Substitutions in a nanobody designed against a bacterial glutaredoxin family protein

The target is a bacterial glutaredoxin family protein: MKEIVVYSSPTCPDCHALKEYLRAKGIKFTDRDIMDERWRNELEQKYGRLATPTIVIGSRVFVGFRENLKDIEEALK

The starting nanobody, numbered sequentially along its chain, is: QVQLQESGGGLVQAGGSLRLSCTTSGFTSDDTSVSWFRQAPGEEREFVGAIVTASGYTDYADSVKGRFTISRDNAKNTFYLQMNSLKTEDTAVYYCAKGNVIVLGGDEEDYAYWGQGTQVTVSS

Backbone model:
Amino acid sequence: MKEIVVYSSPTCPDCHALKEYLRAKGIKFTDRDIMDERWRNELEQKYGRLATPTIVIGSRVFVGFRENLKDIEEALK
Amino acid sequence: QVQLQESGGGLVQAGGSLRLSCTTSGFTSDDTSVSWFRQAPGEEREFVGAIVTASGYTDYADSVKGRFTISRDNAKNTFYLQMNSLKTEDTAVYYCAKGNVIVLGGDEEDYAYWGQGTQVTVSS
Repeated sequence: MKEIVVYSSPTCPDCHALKEYLRAKGIKFTDRDIMDERWRNELEQKYGRLATPTIVIGSRVFVGFRENLKDIEEALK
Repeated sequence: QVQLQESGGGLVQAGGSLRLSCTTSGFTSDDTSVSWFRQAPGEEREFVGAIVTASGYTDYADSVKGRFTISRDNAKNTFYLQMNSLKTEDTAVYYCAKGNVIVLGGDEEDYAYWGQGTQVTVSS
């Protein structure tokens, strides 16, 4: 279906919740941990913020999982 | 209430230049994007390009890359589409559009807010 990329960090509870949700639904995603400088620089250069999780679903970019849950669920259908 | 309004359209000779403006109101956000689309008669709307406000990152359709540039003014309520080396195939109504989140792509359904459009006519 749509390509899914997650920018995450290890100490981010919302990131853990997102990944658990995606795994429980069997949804494949690419995880880009911002402790890796490549992904931190990419996130900042494209979106101007180091907020995690930043979730890219196709063309749409969501900042935060729980606050966007309904819209993320719709985007994943 | 989010509003977008395009201006600056008109008649221009092929090879010429034109700058369109998209004046925005009803939102204040460092975490958004604005996209430009165009629609020629009888055609579907076509993605032209987008800018992310927080970073200044831009992306363009292949058909306009190198000729068109998207920018934002210092007041941060106006976005520009600078169109150079215009061709007759660039004749269209140009729209600016915004999603509820950052959108970097050509799928019209991802965009919640649209301007009314401005006509650009490129004569040979």

All structures and binding outcomes here are predictions from modeled interfaces, not measurements.

If Y to H at position 57, V to I at position 103 and D to E at position 110 are introduced into the binder, predicted binding stays about the same. H57 keeps the packing against target K46, and I103 reaches target R60 as well as S59. E110 retains the salt bridge to target R60 but trades packing there for a hydrogen bond to S59. The starting sequence remains the working design.

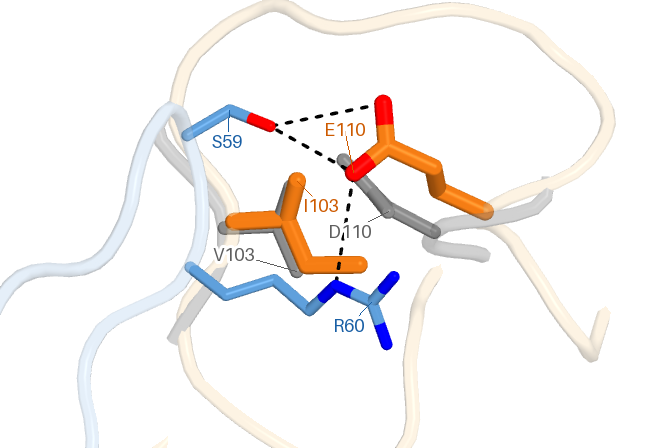
D to E at position 110 and V to I at position 103, with old side chains gray, new ones orange and target S59 and R60 blue. Throughout, dashed lines are the polar contacts of just the one model drawn; the discussion ignores those that don't recur across predictions.

Changing D to S at position 30, A to E at position 54 and I to E at position 102 greatly weakens predicted affinity. The mutant cannot be placed reliably on the target. Binder I102 normally packs against target V61 and pairs with its backbone, so a charge may be poorly suited there.

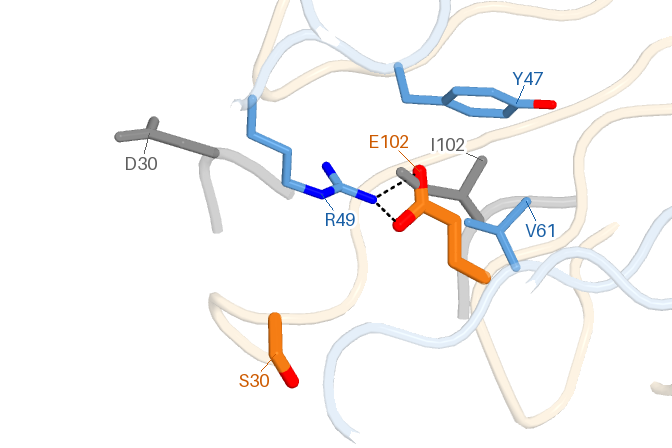
I to E at position 102 and D to S at position 30, with target Y47, R49 and V61.

If the binder receives S to A at position 55, L to I at position 104 and D to N at position 110, it is expected to bind much less strongly. No dependable complex emerges. Alanine lacks the hydroxyl that bonds to the backbone of target Q45 and K46, and asparagine lacks the charge that pairs with target R60. Either loss could matter.

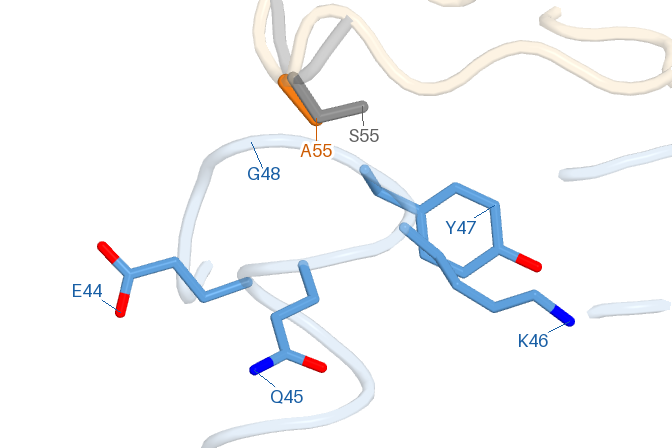
S to A at position 55, with target E44 through G48.

The binder with I to L at position 102, G to Y at position 105 and D to H at position 110 is predicted to bind far less avidly than the working design. Its placement is uncertain, but altered packing against target V61 and loss of the acidic partner for target R60 are plausible causes.

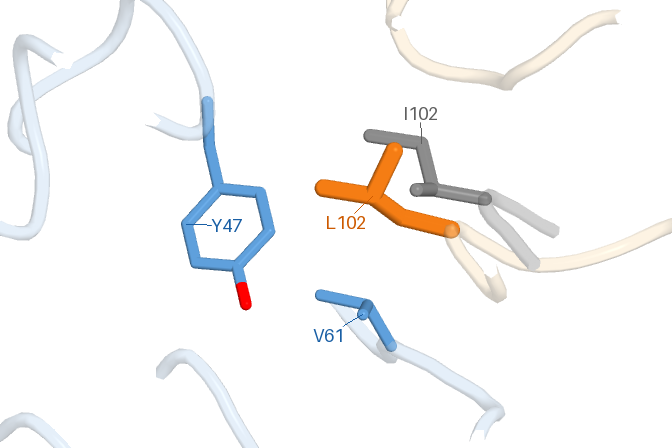
I to L at position 102, overlaid on the working design's pose, with target Y47 and V61.

If V to Q at position 101 and D to Q at position 110 are introduced, modeled binding weakens sharply. Binder V101 lies against target R60, V61 and F62, whereas Q101 keeps only F62. Q110 still packs against target R60, but a hydrogen bond replaces the salt bridge.

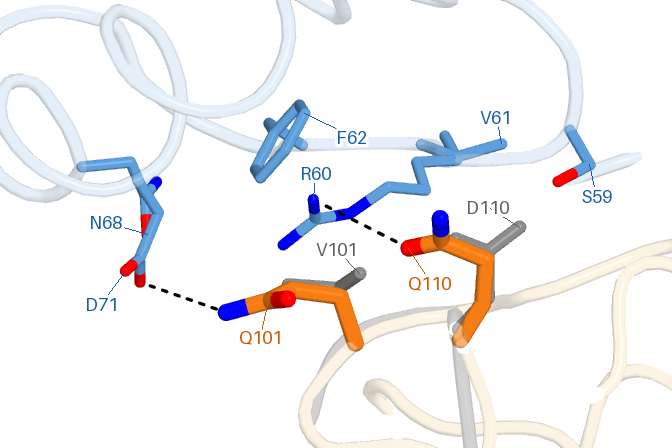
V to Q at position 101 and D to Q at position 110, with target S59 through F62.

Changing G to N at position 105 and D to E at position 110 weakens predicted affinity. N105, like the glycine, only grazes target S59, and E110 behaves as in the first mutant. The contacts do not explain the decline, though the loop may benefit from glycine's flexibility.

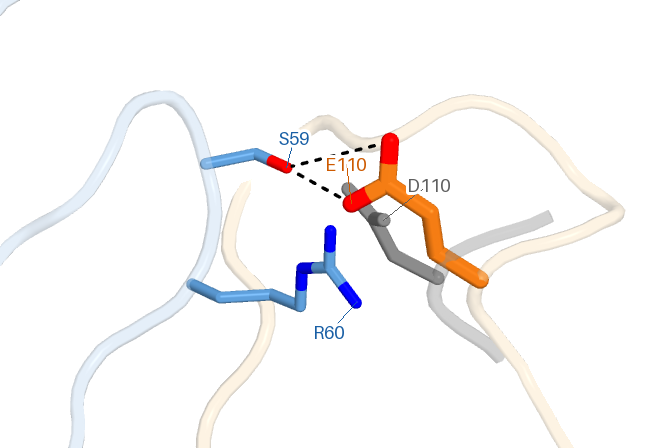
D to E at position 110, with target S59 and R60.

If the binder receives D to L at position 31 and T to I at position 53, it is expected to bind more strongly. Position 31 exchanges a salt bridge with target R49 for packing against R49 and V63, suggesting that leucine suits the valine and the arginine's hydrocarbon stem. Position 53 makes no consistent contact before or after, while binder I102 gains packing against target Y47. Both substitutions enter the working design, their separate contributions unknown.

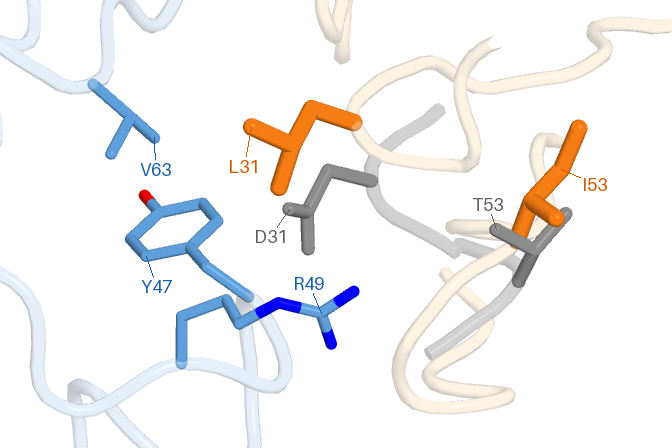
D to L at position 31 and T to I at position 53, with target Y47, R49 and V63.

The binder with I to W at position 102, G to T at position 105 and D to S at position 110 is predicted to bind far less avidly than the new working design. No bound arrangement is convincing. Tryptophan may crowd target Y47 and V61, and serine cannot form a salt bridge with target R60.

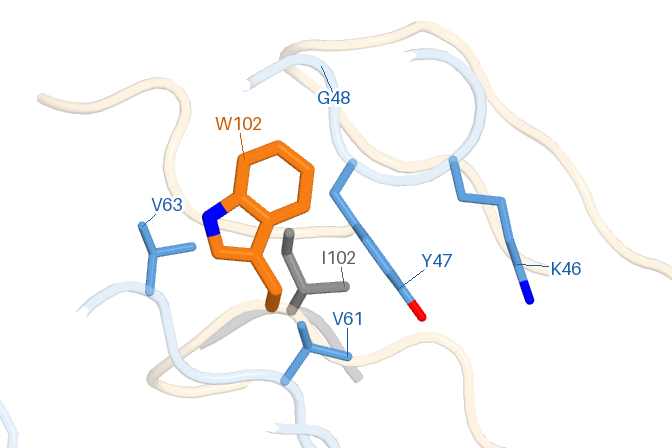
I to W at position 102, overlaid on the working design's pose, with target Y47, V61 and V63.

If L to I at position 31, S to G at position 55 and L to I at position 104 are introduced, computed binding falls steeply. I31 loses leucine's packing against target R49 and V63, perhaps because it branches closer to the backbone. G55 gives up both the hydrogen bond to target K46 and the contact with Y47. I104 preserves the backbone pairing with target S59.

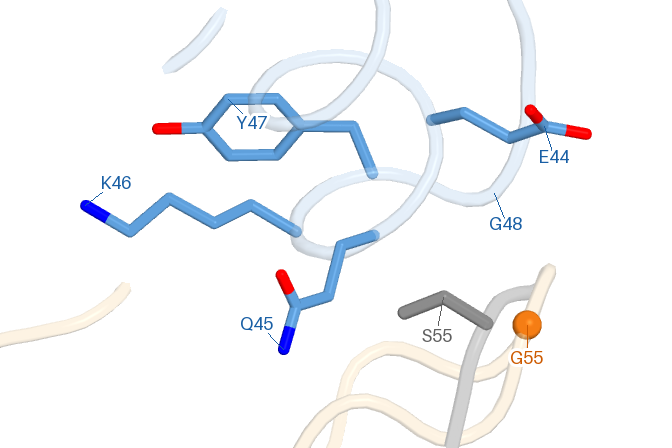
S to G at position 55, with target E44 through G48.

Changing V to Q at position 52 and S to T at position 55 greatly lowers predicted affinity. Both original residues rest against target Y47, where larger side chains may not fit, although the mutant's complex is too uncertain to confirm this.

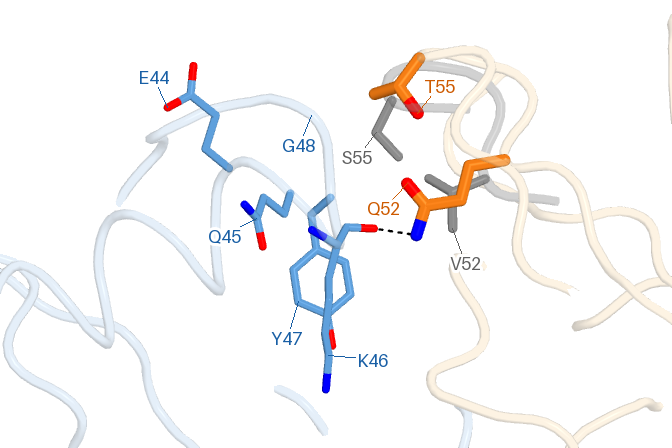
S to T at position 55 and V to Q at position 52, with target E44 through G48.

If the binder receives V to E at position 103 and G to N at position 105, it is expected to bind much less strongly. E103 gains packing and a salt bridge with target R60 but loses valine's contact with S59, which N105 scarcely reaches. Binder D110 already pairs with that arginine in the working design, so a second acid may add little.

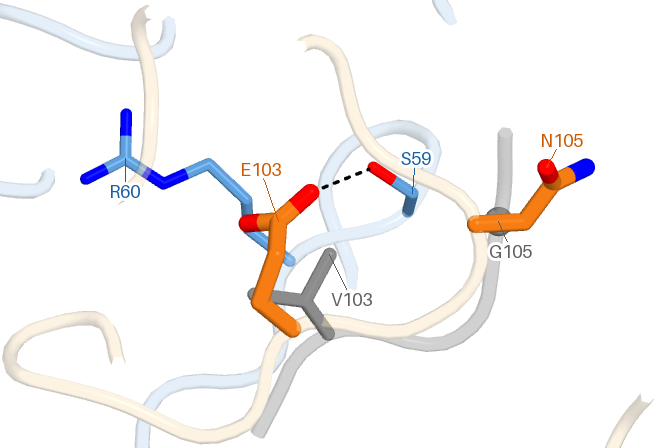
V to E at position 103 and G to N at position 105, with target S59 and R60.

The binder with I to Q at position 102 and D to Q at position 110 is predicted to bind far less avidly than the working design. It has no reliable placement, possibly because it gives up both a hydrophobic partner for target Y47 and V61 and the charge facing target R60.

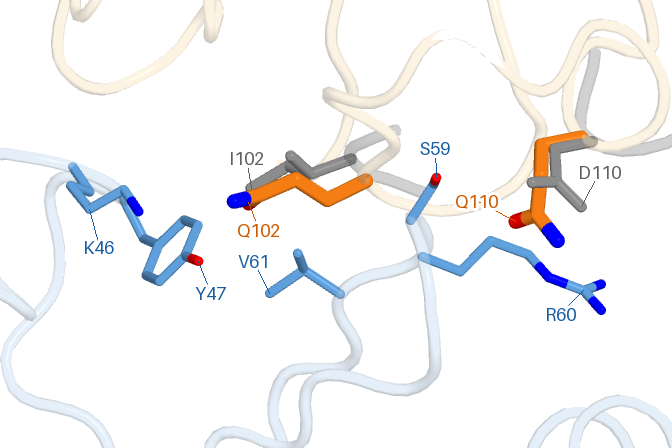
I to Q at position 102 and D to Q at position 110, overlaid on the working design's pose, with target Y47, R60 and V61.

If Y to L at position 57 and G to P at position 105 are introduced, modeled binding weakens. L57 still meets target K46, and P105 stays marginal to target S59. However, binder V52 and D110 lose their packing against target Y47 and R60, respectively, suggesting that the loops shift.

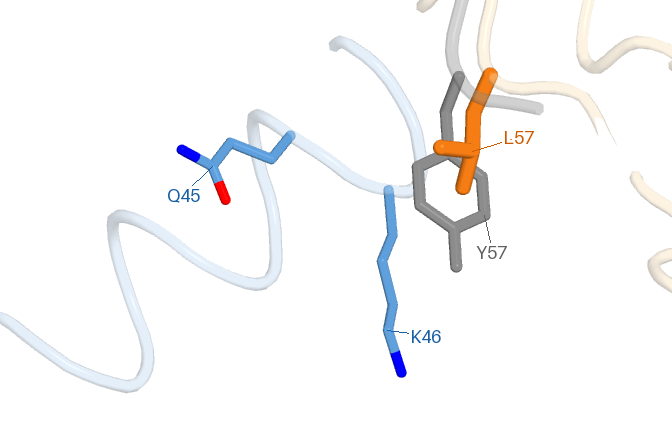
Y to L at position 57, with target Q45 and K46.

Changing A to Y at position 54 and V to W at position 101 sharply reduces predicted affinity and leaves the binding mode unresolved. Tryptophan may be too large for valine's place against target R60, V61 and F62, though the tyrosine could also contribute.

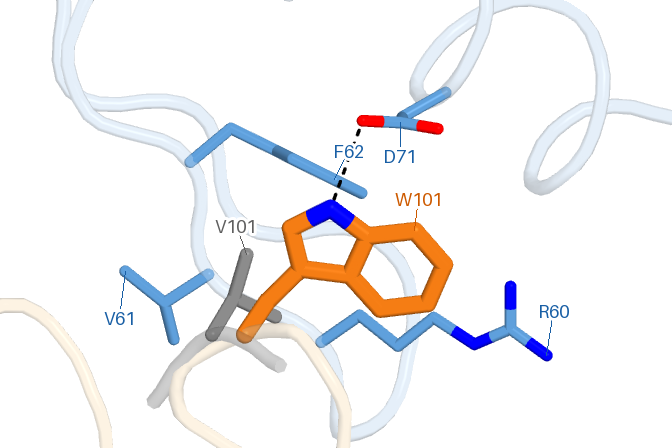
V to W at position 101, with target R60, V61, F62 and D71.

If the binder receives A to L at position 54, V to T at position 101 and L to I at position 104, it is expected to bind more strongly. L54 packs against target G48 and R49, where alanine hardly reaches the surface. T101, similar in size to valine, keeps contact with target V61 and F62, loses R60 and adds a hydrogen bond to the V61 backbone. I104 keeps its backbone pairing with target S59 and adds another hydrogen bond there. The backbones of binder G106 and E109 gain bonds to target S59 and R60, respectively, while binder D110 loses its packing but retains its salt bridge. All three substitutions join the working design, and none can be credited alone.

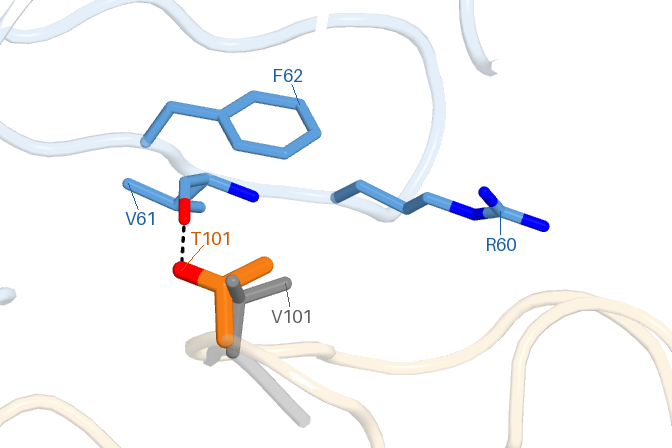
V to T at position 101, with target R60, V61 and F62.

The binder with V to W at position 52, S to H at position 55 and Y to E at position 57 is predicted to bind far less avidly than this working design. Its orientation is uncertain. The added rings may crowd target K46 and Y47, and serine's hydroxyl is gone.

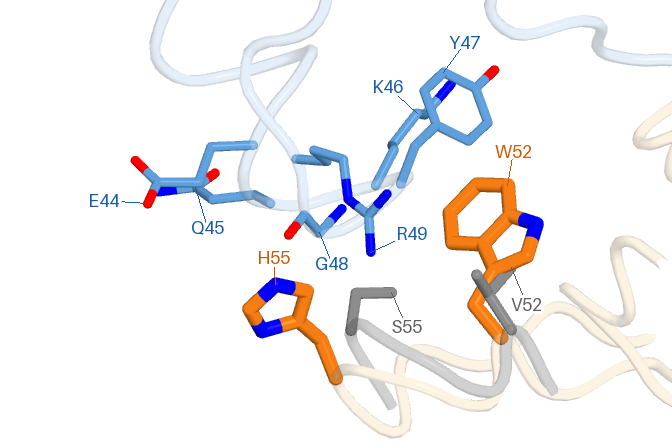
S to H at position 55 and V to W at position 52, overlaid on the working design's pose, with target E44 through R49.

If Y to D at position 57 and V to H at position 103 are introduced, computed binding drops greatly, with no credible complex. Aspartate may be too short to replace tyrosine's packing along target K46 despite its complementary charge, and histidine may fit poorly beside target S59.

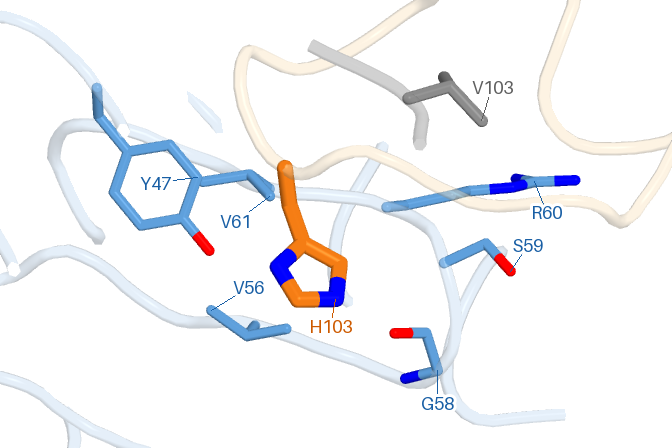
V to H at position 103, overlaid on the working design's pose, with target G58 through V61.

Changing L to Y at position 54, T to R at position 101 and D to I at position 110 greatly weakens predicted affinity. The new contacts cannot be assigned, but adding a positive charge near target R60 while removing its acidic partner is probably unfavorable.

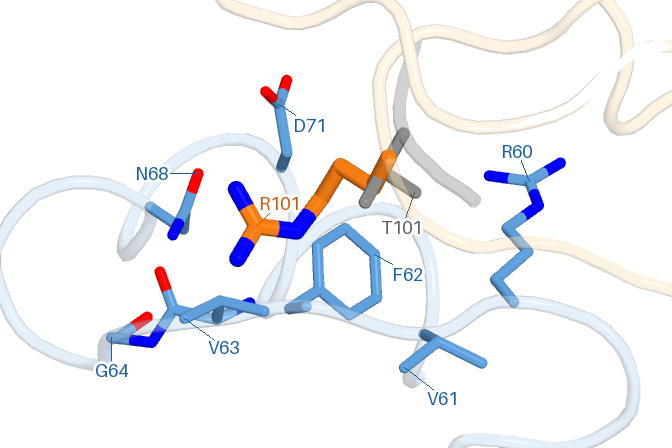
T to R at position 101, overlaid on the working design's pose, with target R60 through G64.

The best design carries L31, I53, L54, T101 and I104, has a confidently modeled interface and is predicted to bind far better than the start: QVQLQESGGGLVQAGGSLRLSCTTSGFTSDLTSVSWFRQAPGEEREFVGAIVILSGYTDYADSVKGRFTISRDNAKNTFYLQMNSLKTEDTAVYYCAKGNTIVIGGDEEDYAYWGQGTQVTVSS

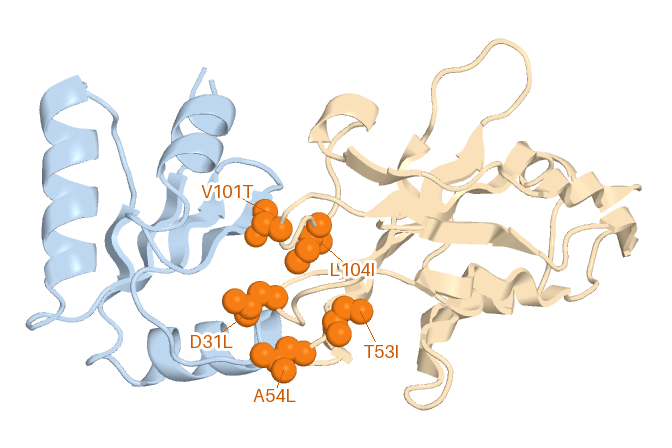
The final complex, with the target pale blue, the binder pale orange and side chains that differ from the start as orange spheres.

The predictions favor a binder whose CDR3 runs along target S59 through F62, held by backbone hydrogen bonds from positions 102 and 104. They prefer a small branched residue such as threonine at 101, isoleucine at 102, aliphatic residues at 103 and 104, and an acid at 110 facing target R60. In CDR2, they favor serine at 55 for the backbone of target K46 and a ring at 57 to pack against that lysine. Leucines at 31 and 54 supply packing around target G48, R49 and V63, while binder D30 forms a salt bridge with R49.

The predictions disfavor bulk at binder positions 52, 55 and 101, replacement of S55, I102 or G105, and loss of the charge at 110. Because every mutant combines substitutions, each of these preferences is an inference.